# A minibinder for the copper chaperone PCu(A)C

The target is PCu(A)C from Sphingobium: MRSLLTTLLPAIGLIALTGCEKAPLYVDKATIRLSPNPETPSAGYFTVHGGSDPVTLRDVTSEAAIRVEMHDSVMKNGMMSMQRLDSVDIPAKSVVKFEPGGRHLMIWKVNPGIAATGKVTLTFIFSNGDRILVDAAVQKTGEAAPKDNGMGNMGNMTH

The starting binder: DEYETGFRALAEAKAAGTAEETRYGDTDVTYRVRDPEDPSKTYVQQYLIDEDGNEIFEPMYVE

Structure prediction before any mutation:
């Protein structure tokens, strides 16, 4: 007339040993410095963070522009020069920067209506088949200091 | 190539004081020089100006 259950609670540790998460491949800090003349190229900058496996950045494209090229700024015999990059190696877990004075995008004929939204989408195409879409923040030449000519409609003011 | 021609023309014009200079507030400056052998081409060098007033190279292009 009594009771008996020895209830051993199974503390089920189906604890996945998840000590080995793959590092993601990603791009951040994407910016476009708009040329003051829409007939000339704008400059693009970004940082690629390599994932667990090495890849090659094969191309950068945008639906908001006619042409995008990767270039590097180098010193040759005491003079600045530029050279086109067909691709850029991204070692595993590396940080590869495109920044002023170094590697950069040249971006032709950015659509002015899209640029006016403040963001332009860039597509990064990698050797592993990944296509990564990132919104680049648009910066106009001289816009960061709109003092004496910041009246009414703010915008692409030069002084 | 065209980039090398442009950089040389800009360097010479800057040294001679003949490059056309345009300043955009305190943040940017551009220098322009027309190709001496092709008047349809103008070489443009843009510099970003940092907080300390240093000119940081940005891409050269052709107008």
């Amino acid at each position: 007339m009594r009771s008996l259950l020895t209830t051993l609670l199974p503390a089920i540790g189906l604890i996945a040993l998840t000590g080995c998460e793959k590092a993601p491949l990603y791009v951040d800090k994407a910016t476009i410095r708009l040329s003051p003349n829409p007939e000339t190229p704008s400059a693009g900058y970004f940082t690629v963070h390599g994932g667990s496996d090495p890849v090659t950045l094969r191309d950068v494209t945008s639906e908001a522009a006619i042409r995008v090229e990767m270039h590097d700024s180098v010193m040759k015999n005491g003079m600045m020069s530029m050279q086109r990059l067909d691709s850029v190696d991204i070692p595993a877990k590396s940080v590869v920067k495109f920044e002023p004075g170094g590697r950069h995008l040249m971006i032709w004929k950015v659509n002015p209506g899209i640029a006016a939204t403040g963001k332009v989408t860039l597509t990064f195409i990698f050797s592993n088949g990944d296509r990564i879409l990132v919104d680049a923040a648009v910066q106009k030449t001289g816009e960061a200091a709109p003092k004496d000519n910041g009246m009414g409609n703010m915008g692409n003011m030069t002084h | 190539d065209e980039y090398e021609t442009g950089f040389r023309a800009l360097a010479e014009a800057k040294a001679a004081g003949t490059a056309e200079e345009t300043r955009y507030g305190d943040t940017d400056v551009t220098y322009r020089v027309r190709d001496p052998e092709d008047p349809s081409k103008t070489y443009v060098q843009q510099y970003l100006i940092d907080e300390d007033g240093n000119e940081i190279f940005e891409p050269m292009y052709v107008e």

All structures and outcomes here are computed predictions, not assay results.

## The binder's fourth strand

Step 1 makes Phe7Asn/Ala19Val/Gln45Phe/Pro59Trp in the binder. Phe7 rests on target residues Met80 to Met82, and Pro59 on Ala43, Met82 and His104; the other two have no lasting contact. The predicted affinity exceeds that of the starting design, and this variant becomes the current lead. In a shifted pose, Trp59 covers the target's Thr40, Pro41, Met82 and Met106, while Asn7 meets Met79 and hydrogen-bonds to the Met80 backbone. The broad indole plausibly helps, but four mutations share the result.

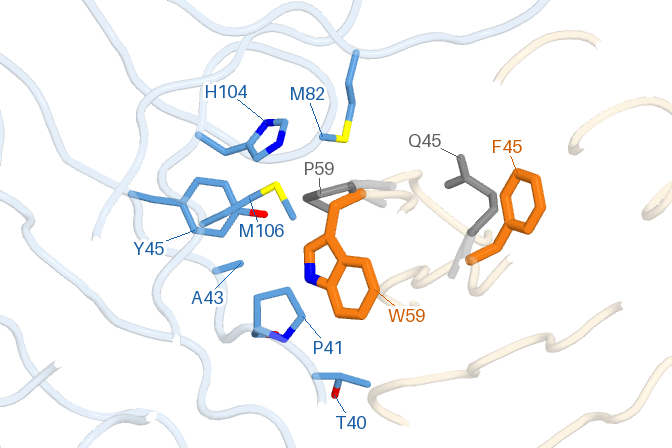
Pro59Trp and Gln45Phe, with target Thr40, Pro41, Met82 and Met106; old side chains are gray, new ones orange and target residues blue. Here and below, any dashes link polar atoms that lie close in one sampled model; only those that persist from model to model count as bonds in the text.

Step 2, Trp59Leu, removes that indole from its patch around target Pro41. The complex is predicted to form far less readily, and no reliable pose emerges. Leucine is hydrophobic too, so the site probably needs the ring's size and flat face.

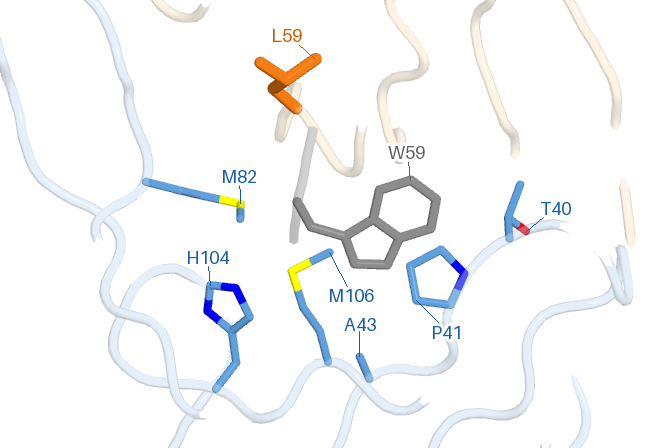
Trp59Leu overlaid on the earlier pose, near target Thr40, Pro41 and Met106.

## The helix and the target's methionines

Step 3 is Glu4Leu/Asp35Asn. Glu4 grazes target Met79, and Asp35 has no stable partner. Predicted affinity climbs, and both mutations are kept. Leu4 packs against Met79, which should suit a methionine better than a carboxylate does, though Asn35 may contribute indirectly.

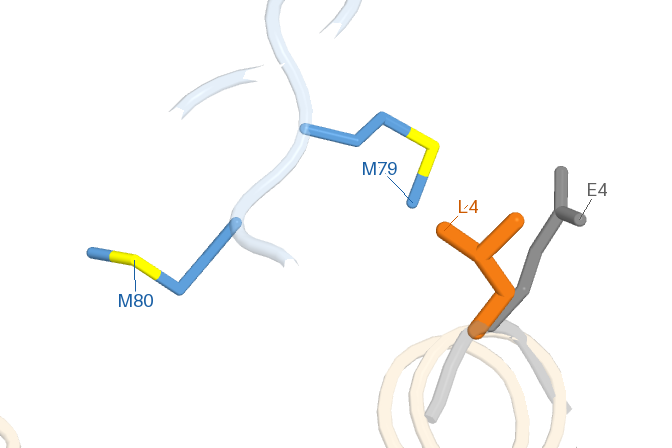
Glu4Leu beside target Met79 and Met80, with the old binder overlaid on the new pose.

Step 4 combines Tyr3Phe/Val44Thr/Glu51Tyr/Ile56Val. Tyr3 lies on target Met80 to Met82, Ile56 on Pro100, Val44 brushes Thr40, and Glu51 makes no persistent contact. The predicted affinity trails that of the current lead. Phe3 and Val56 keep the same partners, and Thr44 and Tyr51 have none, so the contacts offer no clear explanation.

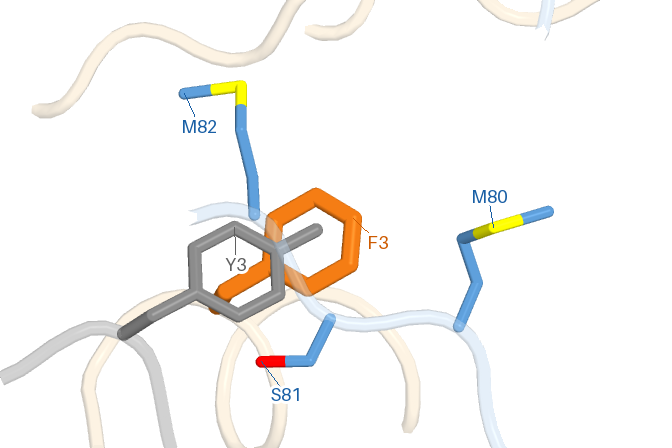
Tyr3Phe against target Met80, Ser81 and Met82.

Step 5, Asn7Phe, restores the original residue where asparagine now has no stable contact. The modelled complex forms more readily, making this the current lead. Phe7 lies across target Met79, Met80 and Ser81, and binder Leu4 gains a backbone hydrogen bond to Ser81. Aromatic rings pair well with methionine, so step 1 probably gained despite Phe7Asn.

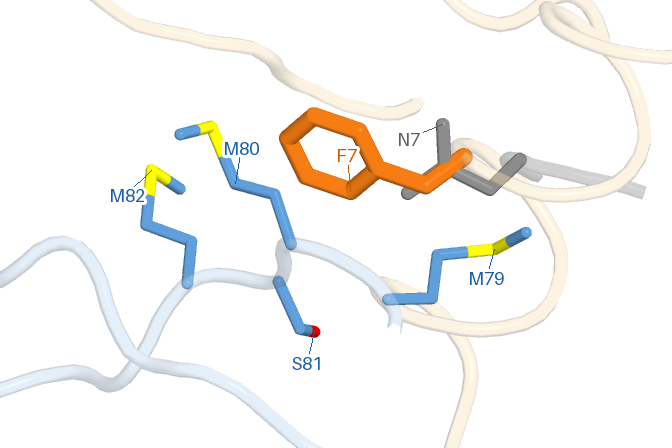
Asn7Phe beside target Met79 to Met82.

## The sheet around target Arg33

Step 6 makes Leu4Asp/Arg23Phe/Leu48Tyr/Trp59Val. On the target, Leu4 contacts Lys76, Met79 and Ser81, Arg23 skims Glu143 to Ala145, Leu48 touches Arg33 and Pro100, and Trp59 covers Thr40, Pro41 and Met106. Predicted affinity falls sharply. The binder docks differently, with Tyr48 on target Glu39 to Pro41 and the other three new residues disengaged. Given step 2, losing the tryptophan could alone suffice.

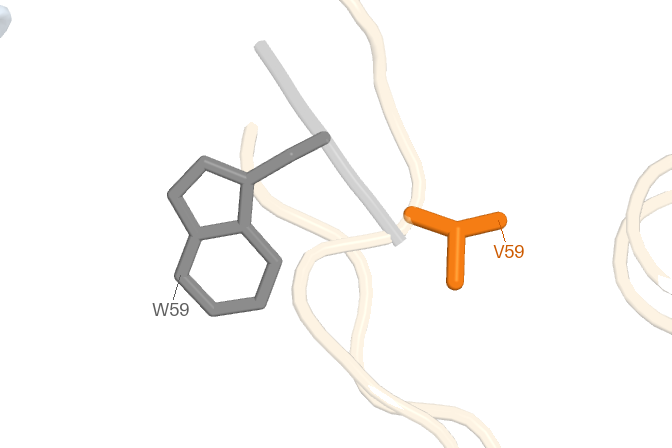
Trp59Val, with the old binder overlaid on the new pose and no target residue near enough to draw.

Step 7 is Arg8His/Glu58Gln. Arg8 leans on target Met79, while Glu58 forms a salt bridge with Arg33 and hydrogen bonds with Tyr45 and His104. The predicted affinity roughly equals that of the current lead, which stays. His8 still meets Met79, and Gln58 loses the bridge but keeps both hydrogen bonds. The charge seems dispensable here, perhaps helped by a new bond from binder Thr27 to Arg33.

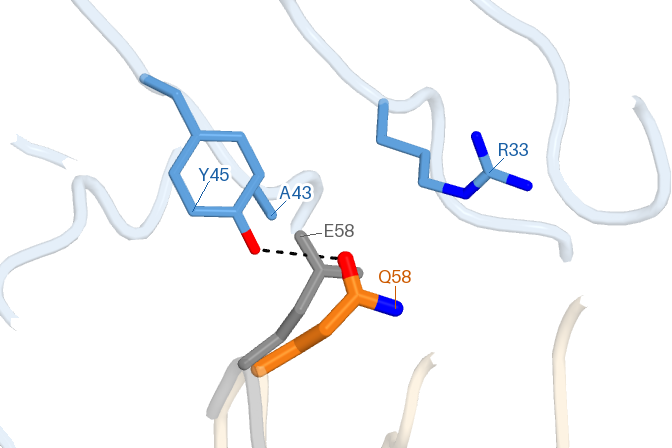
Glu58Gln with target Arg33, Ala43 and Tyr45.

Step 8, Leu4Ala/Asp28Tyr, alters the leucine on target Lys76 and Met79, and an aspartate that pairs with Arg33 and touches Thr141. The complex is expected to form much less readily. The pose shifts, Ala4 retains only its backbone bond to Ser81, and Tyr28 lies on Arg33, Pro36 and Thr141. Lost methionine packing, the lost salt bridge, or both could be responsible.

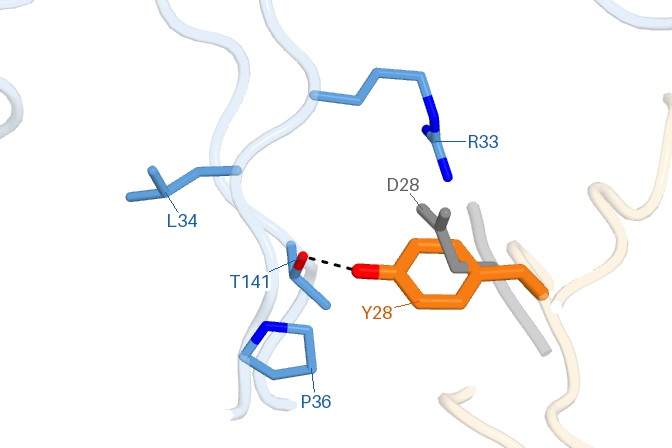
Asp28Tyr near target Arg33, Pro36 and Thr141.

Step 9 makes Gln46Asn/Met60Val. Gln46 hardly reaches target Pro36, and Met60 sits on Met82. Computed affinity climbs, and the pair is carried forward. Asn46 has no lasting contact, Val60 stays on Met82, and binder Asp1, Thr27 and Glu58 pick up contacts with Ser81, Thr141 and Ala43, respectively. Valine favors strands and may steady this one, but neither mutation is tested alone.

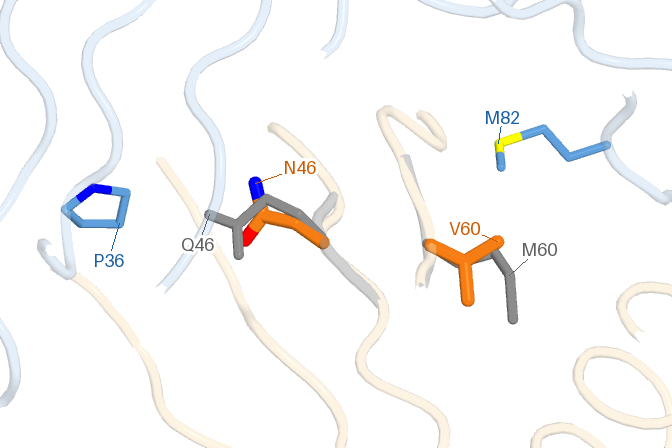
Met60Val and Gln46Asn with target Met82 and Pro36.

## The first strand and the aromatic contacts

Step 10, Arg23Lys, changes a residue that pairs backbone to backbone with target Ala145. The predicted affinity trails far behind the current lead's, with no dependable pose. Lysine keeps both charge and backbone, so the contacts do not explain this.

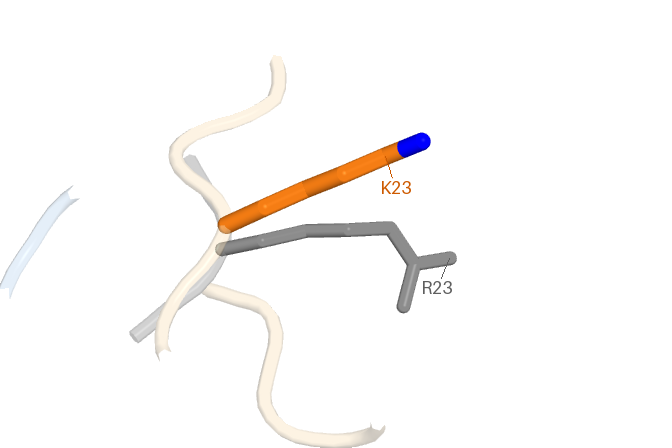
Arg23Lys overlaid on the earlier pose, with no target residue near enough to draw.

Step 11 is Phe7Leu/Leu48Tyr. Phe7 rests on target Met80 and Ser81, and Leu48 on Arg33 and Pro100. The complex is predicted to form far less readily and has no convincing arrangement. Leucine may cover the methionine poorly, or tyrosine may crowd the space by Pro100.

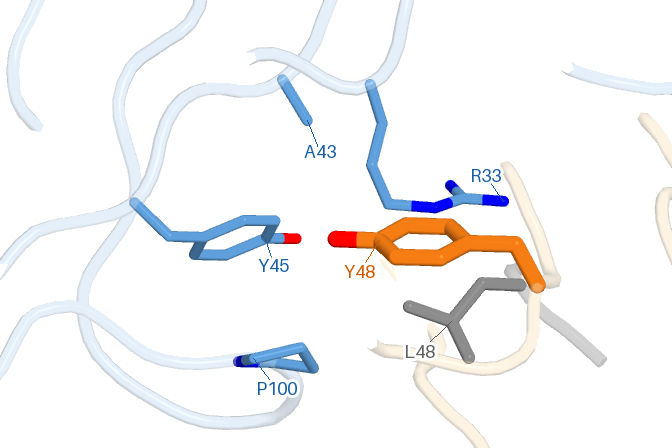
Leu48Tyr overlaid on the earlier pose, near target Arg33, Tyr45 and Pro100.

Step 12 makes Tyr24His/Trp59Leu. Tyr24 spans target Pro36 and Gly142 to Ala144, while Trp59 covers Thr40, Pro41 and Met106 and hydrogen-bonds to the Pro41 backbone. Predicted affinity drops steeply, leaving no reliable pose. Trp59Leu did that alone earlier, so we learn little about histidine at 24.

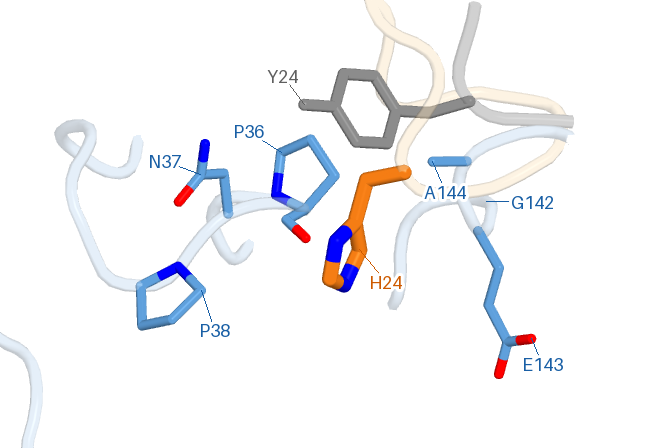
Tyr24His overlaid on the earlier pose, by target Pro36 and Gly142 to Ala144.

Step 13 is Val44Thr/Tyr61Phe. Val44 brushes target Thr40, and Tyr61 lies on Thr40, Pro41, Met106 and Trp108. The predicted affinity about matches that of the current lead, which is retained. Thr44 still brushes Thr40, and Phe61 keeps every partner but Met106, suggesting that the hydroxyl adds little.

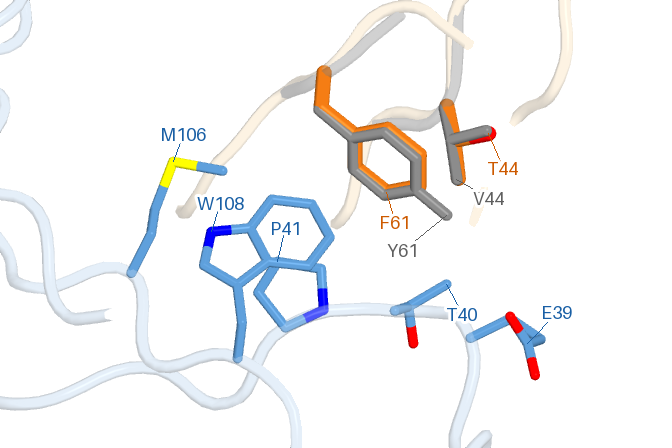
Tyr61Phe and Val44Thr with target Thr40, Pro41, Met106 and Trp108.

Step 14, Leu4Glu/Trp59Leu, replaces the leucine on target Met79 and Ser81 and the tryptophan over Pro41. The modelled complex forms far less readily, without a trustworthy pose. The missing indole probably suffices, masking any cost of Glu4.

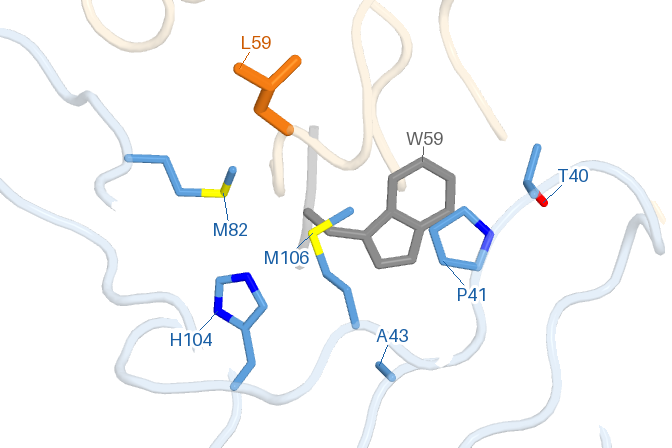
Trp59Leu overlaid on the earlier pose, beside target Pro41, Met82 and Met106.

## Charged positions across the interface

Step 15 makes Leu48Gln/Glu58Leu. Leu48 touches target Arg33 and Pro100, and Glu58 engages Arg33, Ala43, Tyr45 and His104. Predicted affinity slips. Gln48 keeps only Arg33, while Leu58 packs against Arg33 and Pro100 and retains the backbone bond to His104, but loses the salt bridge and the Tyr45 hydrogen bond. Since glutamine was tolerated at 58, the lost hydrogen bond or the polar residue at 48 is the likelier cause.

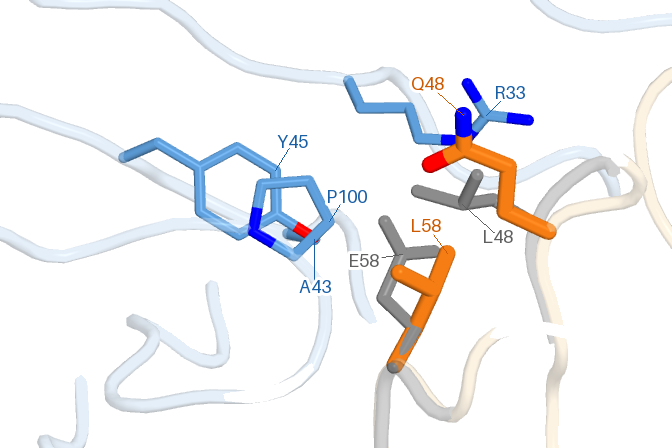
Glu58Leu and Leu48Gln among target Arg33, Tyr45 and Pro100.

Step 16 is Asp1Phe/Arg8Asn. Asp1 makes a salt bridge with target Lys76 and a hydrogen bond with Ser81, and Arg8 rests on Met79. The predicted affinity falls well short of the current lead's. Asn8 still meets Met79, but Phe1 only grazes Lys76 and Met82, and the shifted pose loses backbone bonds to Ser81 and Ala145. Asp1 may help hold the helix in position.

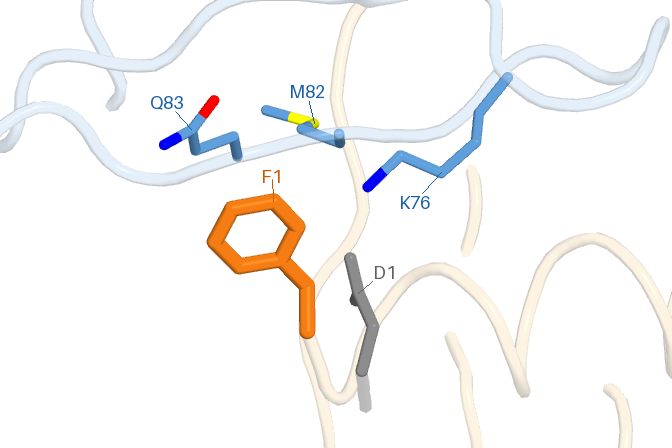
Asp1Phe near target Lys76 and Met82, with the old binder overlaid on the new pose.

Step 17, Asp28Val/Leu48Tyr, changes two neighbors of target Arg33, which also touch Thr141 and Pro100, respectively. The complex is expected to form much less readily, and no pose is well supported. Valine cannot make the salt bridge, and Tyr48 again accompanies a large loss, though neither is isolated.

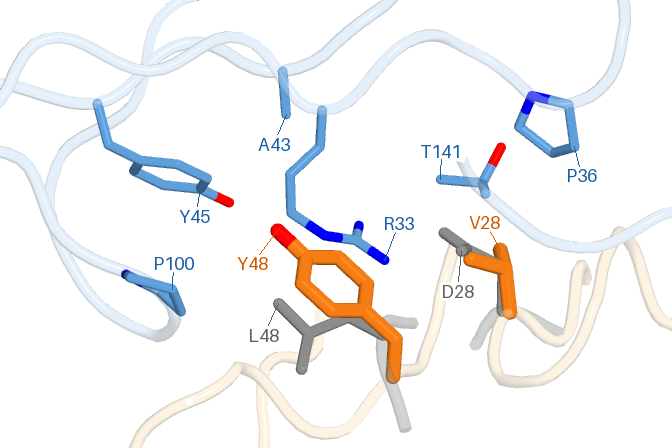
Leu48Tyr and Asp28Val overlaid on the earlier pose, around target Arg33, Pro100 and Thr141.

Step 18 combines Gly25Arg/Leu48Glu/Glu58Lys/Val60Ala. Gly25 pairs with the target's Glu143 backbone, Leu48 and Glu58 both contact Arg33, and Val60 sits on Met82. Predicted affinity plunges, and no credible pose remains. Lys58 could repel Arg33, but any of the four might contribute.

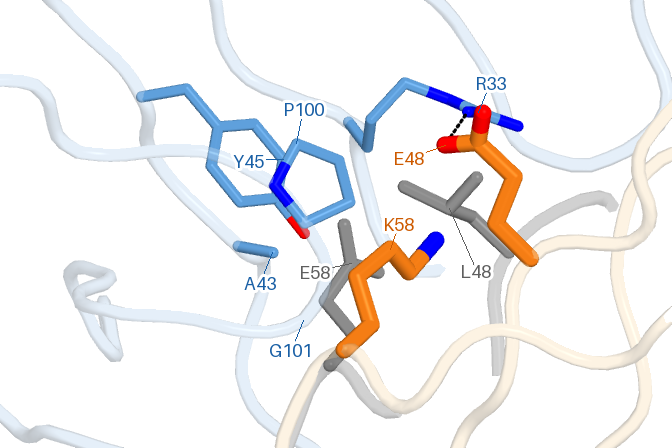
Glu58Lys and Leu48Glu near target Arg33, Tyr45 and Pro100.

## What the target asks of a binder

The best design comes from step 9: DEYLTGFRALAEAKAAGTVEETRYGDTDVTYRVRNPEDPSKTYVFNYLIDEDGNEIFEWVYVE

It carries Glu4Leu/Ala19Val/Asp35Asn/Gln45Phe/Gln46Asn/Pro59Trp/Met60Val and is predicted, with a confidently modelled interface, to bind far better than the start.

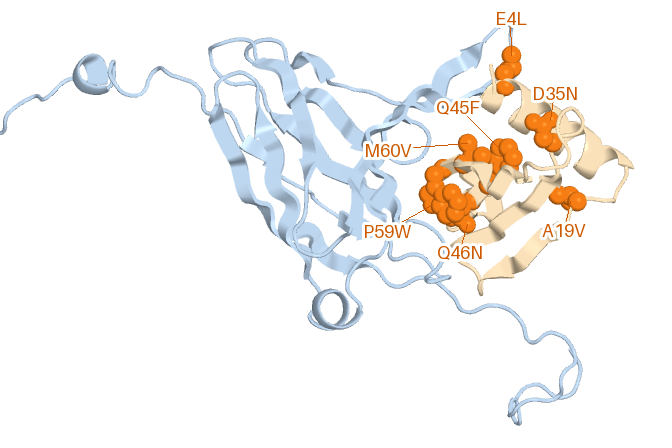
The final complex, with the target pale blue, the binder pale orange and side chains that differ from the start as orange spheres.

The predictions favor aromatic rings over the target's Thr40, Pro41 and Met106: tryptophan at binder position 59, and tyrosine or phenylalanine at 61. The target's Met79 to Met82 stretch suits hydrophobic partners, most clearly Phe7, alongside Tyr3, Leu4 and Val60. Binder residues 23 to 25 follow the target's Glu143 to Ala145, and Arg23 is preferred over lysine for reasons the contacts leave open.

On evidence from combined mutations, the predictions also favor aspartates at binder positions 1 and 28, facing target Lys76 and Arg33, leucine at 48 against Pro100, and glutamate or glutamine at 58 to hydrogen-bond with Tyr45. They argue most firmly against shrinking Trp59, and more tentatively against removing those aspartates, placing a bulky or polar residue at 48, or putting a positive charge opposite the target's Arg33.